Design notes on a minibinder for the flagellar rod protein FlgB

The target was FlgB, a flagellar basal body rod protein from an Acidobacteriota bacterium.
Target sequence: MGEISDTALISALRRGMTVAVAKQVASAGNLANVDTPGFKAKQVTFDDTLGSQLEGLRTTHPQHLQAGAGGATVRESDAPARRDGNNVQLDHELLSMSRAAGDFAAAQTALAAKFRLVRYAINEGR
Starting binder, the first parent sequence: MSEEEIDRPLKELAKERDTQKKLFKLIEEIGGIRDPEERKKFIEEKILKVLEEQKKYLEKLIEYLEE

Predicted complex (target, then binder):
């Protein structure tokens, strides 16, 4: 059962990197609108299981029905809004973007390590 | 898989490390921009552009892995 771990690992790294980019884009958009009256911060969640998709169908709350395109779920943040209706928190979005960038870098590093292992096997002449 | 087929992804990953360093620096710079219009322009012109480059690299690497 151990030999299927490479396929699962690569798939997990692909999903992780895709999610990380989407989160960075969402946070960048939030930061660009930190002073836009009425703007609500967007949060990205990826549903990658059938159970998670079925759970979304059972949720009929209006705020939870705003789904994004491309297999991502985009929701408005429940954070308290300021007087102008904007609920973007600058420090929170900077931290979130930095964290997502770090997640991408970690997945990239893991992928590079996997390629180097394959290269090592080739150099052994097998 | 040949040595060339492995070296190409490794070269692309090396270029991506430089892109990643730029991105972290750009993120740190956002907090120092106080003018809202300047901040929005910085994000749209620099940060989103770098993120699109990352997406393109990711798509290319996925193609290598699925061959």
């Amino acid at each position: 059962m151990g030999e299927i771990s490479d396929t699962a690992l690569i798939s997990a790294l692909r999903r992780g990197m895709t999610v990380a980019v989407a989160k960075q884009v969402a946070s960048a958009g939030n930061l660009a609108n930190v002073d836009t009256p009425g703007f609500k911060a967007k949060q990205v969640t990826f549903d990658d299981t059938l159970g998670s998709q079925l759970e979304g169908l059972r949720t009929t709350h209006p705020q939870h029905l705003q789904a994004g395109a491309g297999g991502a779920t985009v929701r408005e943040s429940d954070a308290p809004a300021r007087r102008d209706g904007n609920n973007v928190q600058l420090d929170h979005e900077l931290l979130s973007m930095s964290r997502a960038a770090g997640d991408f870098a970690a997945a990239q590093t893991a992928l590079a390590a996997k390629f180097r292992l394959v290269r090592y096997a080739i150099n052994e002449g097998r | 898989m040949s040595e060339e087929e492995i070296d190409r992804p490794l070269k692309e990953l090396a270029k991506e490390r430089d892109t990643q360093k730029k991105l972290f620096k750009l993120i740190e710079e956002i907090g120092g921009i106080r003018d809202p219009e300047e901040r929005k322009k910085f994000i749209e012109e620099k940060i989103l552009k770098v993120l699109e480059e990352q997406k393109k690299y990711l798509e290319k690497l996925i193609e290598y892995l699925e061959e």
Every structure and binding effect described here was computed, and none was measured in a laboratory.

The first design made two replacements in the binder, I27V and L65I. I27, on the first helix, lay against target M97; L65, near the end of the second helix, sat among target I10, L111 and F115. The pair was predicted to impair binding, and the parent sequence was kept. V27 still met M97, and I65 kept I10 and F115 but not L111. Valine's smaller hydrophobic surface may have contributed, though the two changes were not separated.

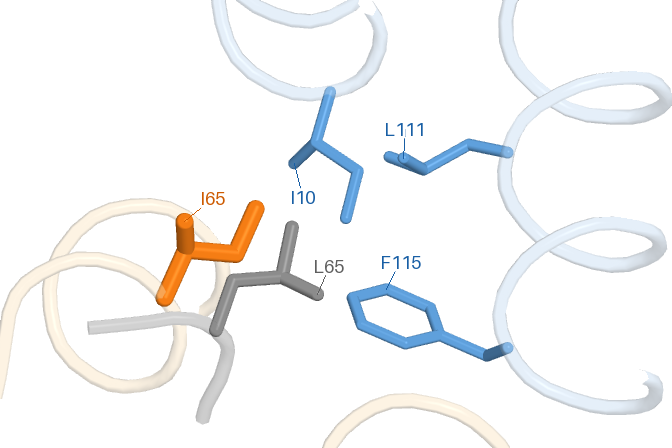
L65I near target I10, L111 and F115, with the old side chain in gray, the new one in orange and the target's residues in blue. Dashes in these pictures mark polar contacts in a single prediction; the text counts only contacts that most of the models share.

The next design joined L51W/L58I, both on the binder's second helix. L51 had rested on target Q24 and V25, and L58 on target M17 and T18. This design ranked far lower than the parent sequence, which stayed in place. W51 touched V21 and hydrogen-bonded to Q24 but lost V25, while I58 traded T18 for F104 and Q108. Tryptophan's bulk may have suited the space poorly.

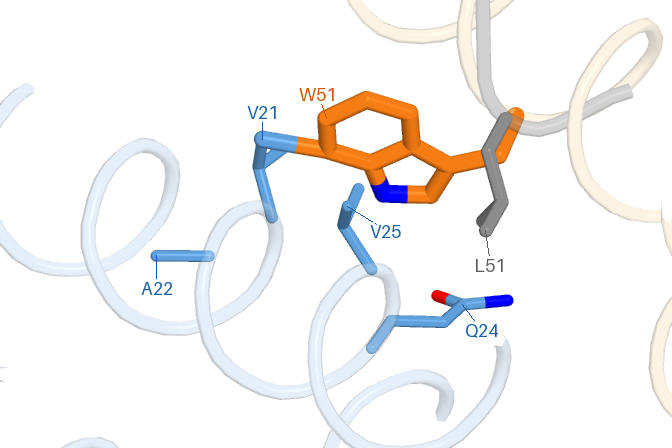
L51W near target V21, A22, Q24 and V25.

S2K/E66Y came next. S2, in the binder's leading loop, had only slight contact with target I122; E66, near the far end of helix 2, formed a salt bridge with target R14. The calculation placed this design level with the parent sequence, so neither replacement was kept. K2 was as loosely placed as S2. Y66 gave up the salt bridge and settled against T7 and I10, and that new packing may have offset the lost charge pairing.

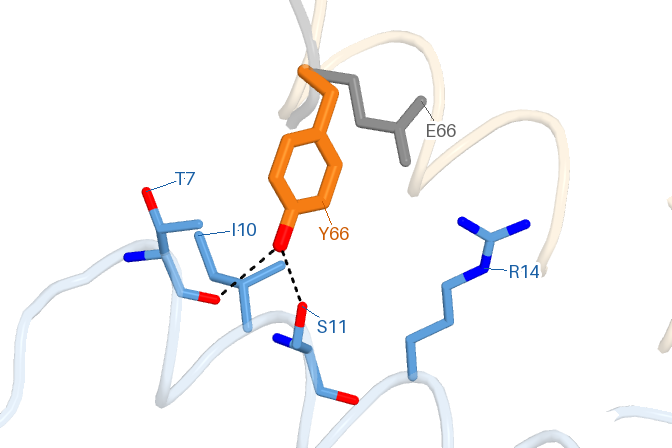
E66Y near target T7, I10, S11 and R14.

E3H/Q54T followed. E3, at the start of helix 1, had sat loosely near target I122 and N123, and Q54 on helix 2 touched target F104. The prediction showed essentially no change, and the parent sequence stood. H3 lay against I122 and hydrogen-bonded to N123, T54 kept F104, and the binder's Q20 lost its contact with A105. Small gains and losses may simply have balanced.

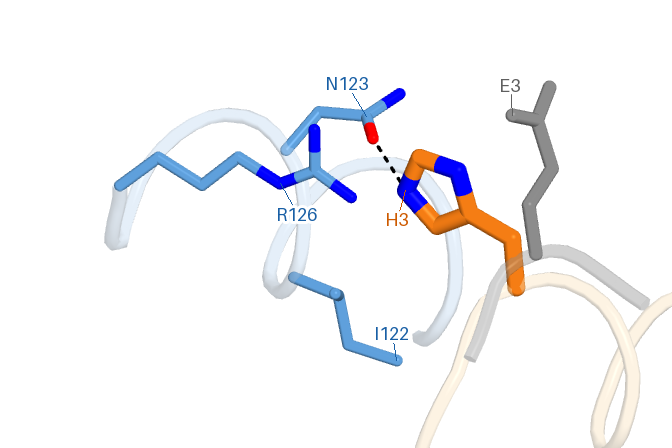
E3H near target I122, N123 and R126.

L51Q/L58Y returned to two helix 2 leucines, the first against target Q24 and V25, the second against M17 and T18. The design was disfavored by the calculation and set aside. Yet it had gained contacts: the Q51 side chain hydrogen-bonded to the backbone of Q24, and Y58 hydrogen-bonded to T18 and to the backbone of R14 while also reaching F104. Burying polar groups where leucine had been may have cost more than those bonds returned.

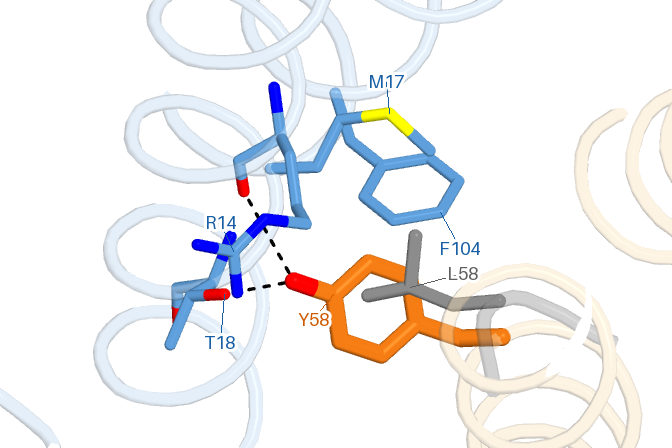
L58Y near target R14, M17, T18 and F104.

In L13I/I43Y, the first position was on helix 1, where L13 packed among target Q108, A112 and F115 and its backbone hydrogen-bonded to Q108. I43, on helix 2, nestled against target A28, L31 and A32. The design was computed to be strongly unfavorable, and the parent sequence remained. I13 lost Q108 and gained L111; Y43 lost L31 and met G29. Tyrosine, larger and more polar, may have fitted badly beside the small alanines.

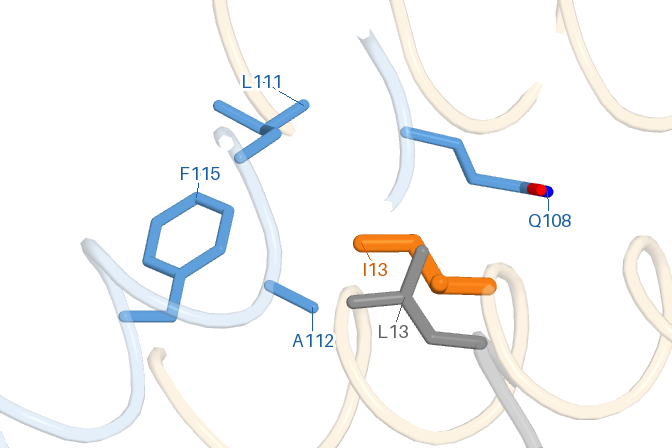
L13I near target Q108, L111, A112 and F115.

L13V/I27L tried other hydrophobic side chains at two helix 1 positions, the first touching target Q108, A112 and F115, the second M97. It came out even with the parent sequence in the prediction and was not adopted. V13 kept A112 and F115 but lost Q108, including the backbone hydrogen bond, and L27 kept M97. Elsewhere, the binder's Y57 met Q108, and L61 reached M17 and F115, which may have made up the difference.

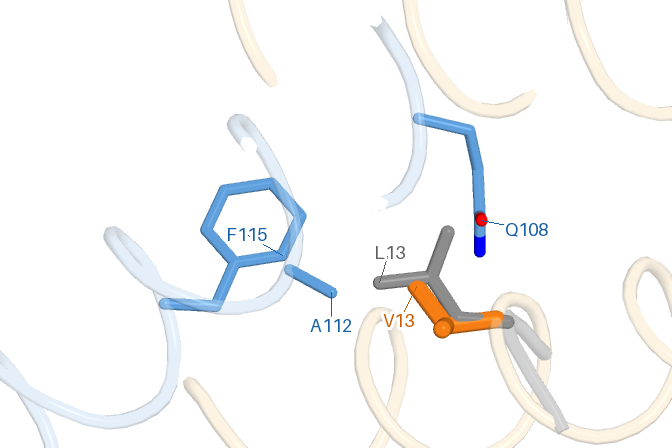
L13V near target Q108, A112 and F115.

L10Q/L13A changed two neighboring helix 1 leucines. L10 had covered target F115 and the side chain of R119; L13 had filled the space by Q108, A112 and F115. This design came out ahead in the prediction and became the parent sequence, now with Q10 and A13. Q10 hydrogen-bonded to R119, and A13 made little contact. The binder's Y57 now touched M17 and hydrogen-bonded to Q108. The smaller alanine may have left room for that tyrosine, but the design does not separate the two replacements.

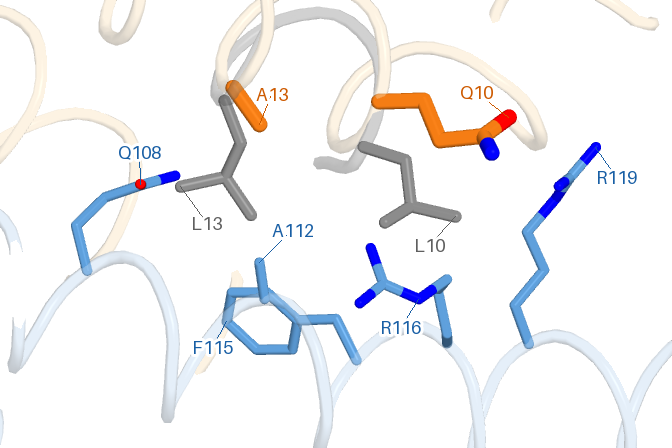
L10Q and L13A near target Q108, A112, F115, R116 and R119.

Q20V/P36K was built on that new parent. Q20, on helix 1, touched target A105, and P36, at the start of helix 2, touched target D35. The design was predicted to impair binding severely, so both changes were dropped. V20 shifted to F104, K36 stayed by D35, and the binder's R39 and Y57 lost their contacts with V34 and, through a hydrogen bond, Q108. These modest changes do not explain so large a drop.

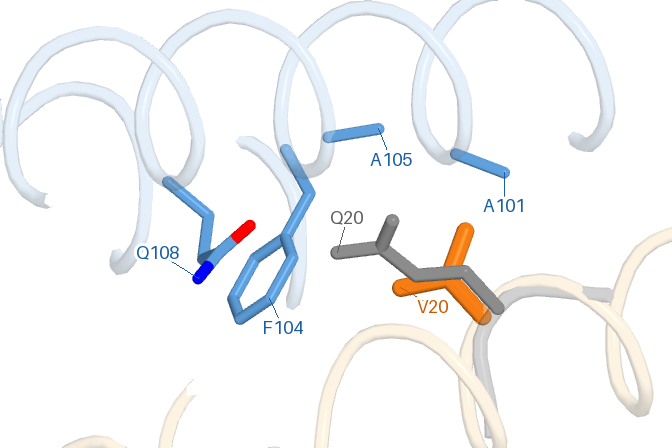
Q20V near target A101, F104, A105 and Q108.

Q10D/L58F paired a helix 1 position, where Q10 hydrogen-bonded to target R119, with the helix 2 leucine beside M17 and T18. The design ranked lower, and the parent sequence was unchanged. D10 formed salt bridges with both R116 and R119, and F58 kept its old neighbors while adding F104. Since the charges at position 10 were well matched, the bulkier phenylalanine may have been the poorer fit, though this pair cannot prove it.

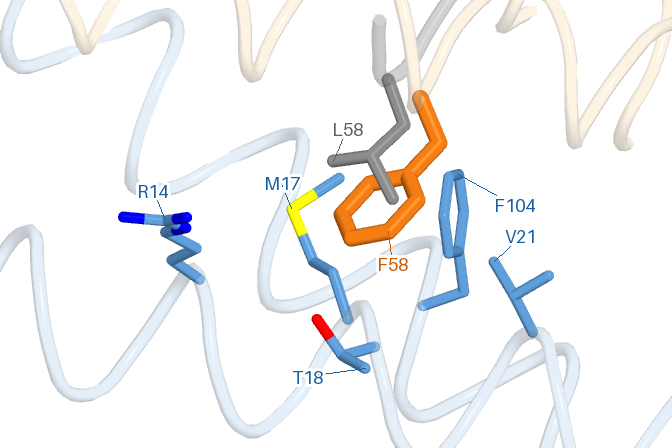
L58F near target R14, M17, T18, V21 and F104.

L58D/L61V altered two helix 2 leucines, one against target M17 and T18, the other against M17, L111 and F115. It was computed to be unfavorable and went no further. D58 hydrogen-bonded to T18 but left M17, and V61 kept only F115. On helix 1, D7 also lost its salt bridge with R119. Less hydrophobic contact around M17 and L111 is a likely reason.

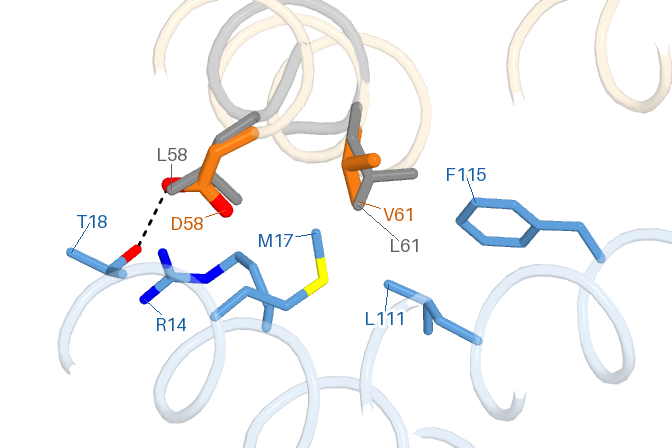
L58D and L61V near target R14, M17, T18, L111 and F115.

R17L/I30V lay on helix 1. R17 only grazed target Q108, while I30 rested on target L94. The calculation saw no real difference, and the parent sequence was retained. L17 stayed at the margin and V30 loosened from L94. The binder's L23 gained A101 and Q54 gained V21, while D7 lost its salt bridge with R119. These scattered gains and losses may have cancelled.

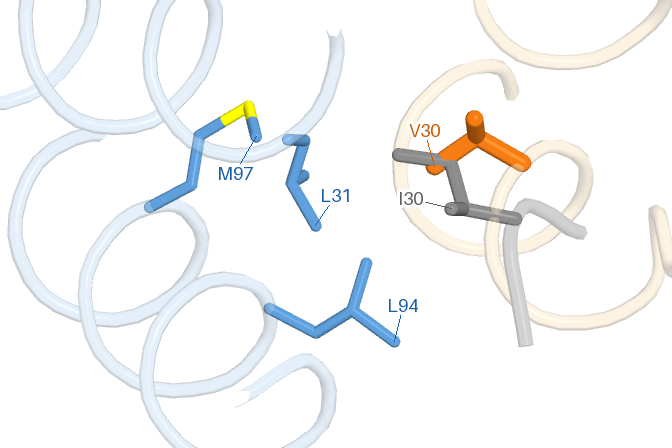
I30V near target L31, L94 and M97.

Q10L/E66D put leucine back at position 10, where Q10 had hydrogen-bonded to target R119, and shortened E66, which had no steady target contact in this parent. The design was favored by the calculation and became the new parent sequence, carrying L10, A13 and D66. L10 packed against F115, R116 and R119, and D66 formed a salt bridge with R14. Hydrophobic contact and opposite charge may each have helped; their shares are unknown.

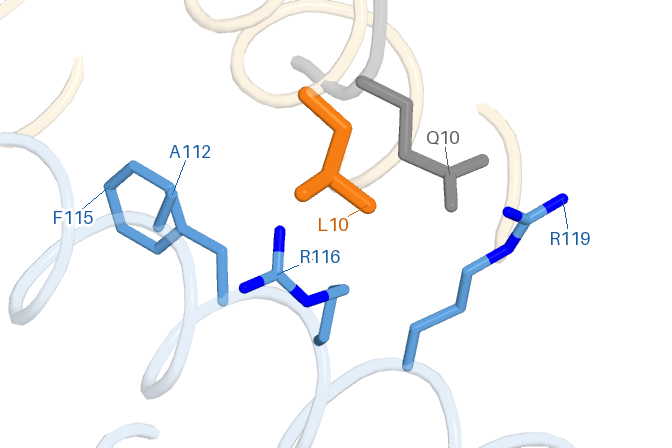
Q10L near target A112, F115, R116 and R119.

A13L/P36K restored leucine at position 13, where the backbone of A13 hydrogen-bonded to target Q108, and again replaced the proline beside target D35. It fell far behind in the prediction and was rejected. L13 kept the backbone bond and added Q108, L111, A112 and F115, and K36 gained a salt bridge with D35. But the binder's Y57 lost M17 and Q108 altogether, perhaps crowded out by the larger leucine.

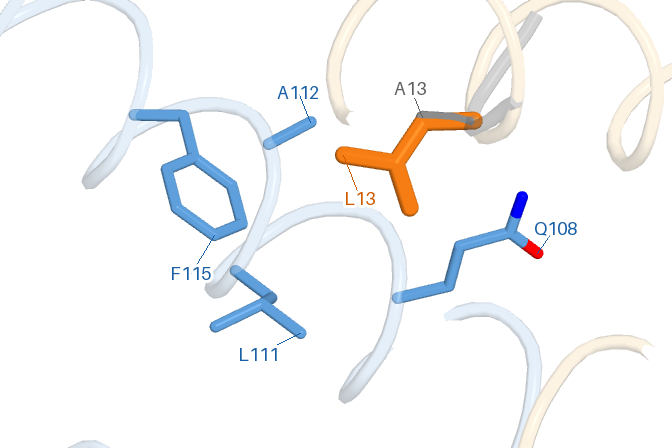
A13L near target Q108, L111, A112 and F115.

A13L/L51I tested leucine at 13 again, this time with a change to the helix 2 leucine on target Q24 and V25. The design was strongly disfavored by the calculation, leaving the parent sequence as it was. L13 again met L111, A112 and F115, while I51 kept only Q24. Y57 once more lost M17 and its hydrogen bond to Q108, consistent with the same crowding.

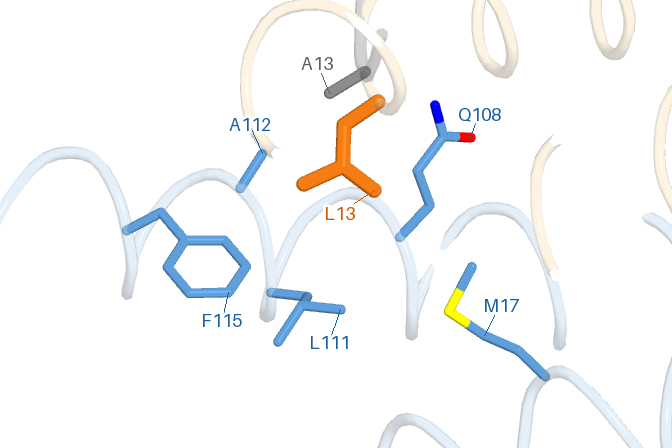
A13L near target M17, Q108, L111, A112 and F115.

L51I/E59D kept A13 and repeated the change at 51, adding one at E59, which had no steady target contact. It was predicted to bind about as well as the parent sequence and was not carried forward. I51 again lost V25, D59 touched nothing steadily, and the binder's L48 and L58 gained A28 and F104. Isoleucine, still hydrophobic and similar in size, may be a tolerable substitute here.

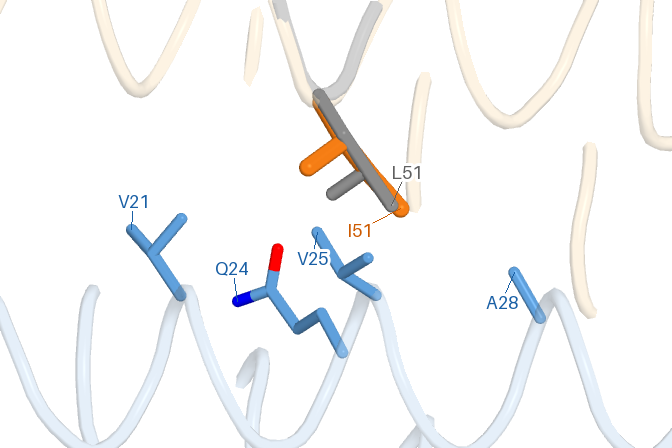
L51I near target V21, Q24, V25 and A28.

The best design overall was therefore the parent sequence from Q10L/E66D. It differs from the starting binder by L13A and E66D, and is predicted to bind far better.
Best design: MSEEEIDRPLKEAAKERDTQKKLFKLIEEIGGIRDPEERKKFIEEKILKVLEEQKKYLEKLIEYLDE

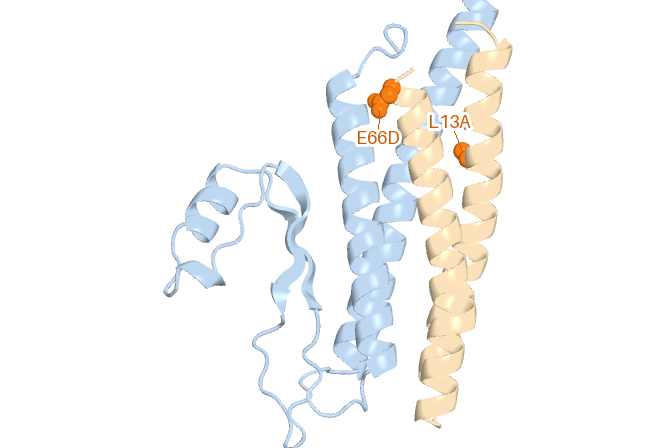
The whole complex, with the target in pale blue, the binder in pale orange and the side chains that differ from the start as orange spheres.

For this target, the predictions favor a small residue at binder position 13, leaving Y57 free to reach target M17 and Q108. Both returns to leucine there ranked far lower, although each came with another replacement. Position 10 seems to suit leucine against F115, R116 and R119, but its benefit was never isolated. At 58, leucine beside M17 and T18 is the safest choice: isoleucine, tyrosine, phenylalanine and aspartate all appeared in lower-ranked designs, always with a partner. Position 51 calls for a medium-sized hydrophobic side chain near Q24 and V25; isoleucine looked tolerable, while the designs with tryptophan or glutamine fell behind. I43 should probably stay aliphatic against A28, L31 and A32, and L61 should keep its hydrophobic reach to M17, L111 and F115. An acid at 66 can pair with R14, as D7 can with R119, though tyrosine at 66 cost nothing overall in its one design. Proline at 36 is best left alone: both lysine designs fell sharply, for reasons the contacts do not show. The broad caution is against adding bulk or polarity to the hydrophobic positions merely to gain contacts, since several designs gained them and were still predicted to bind less well.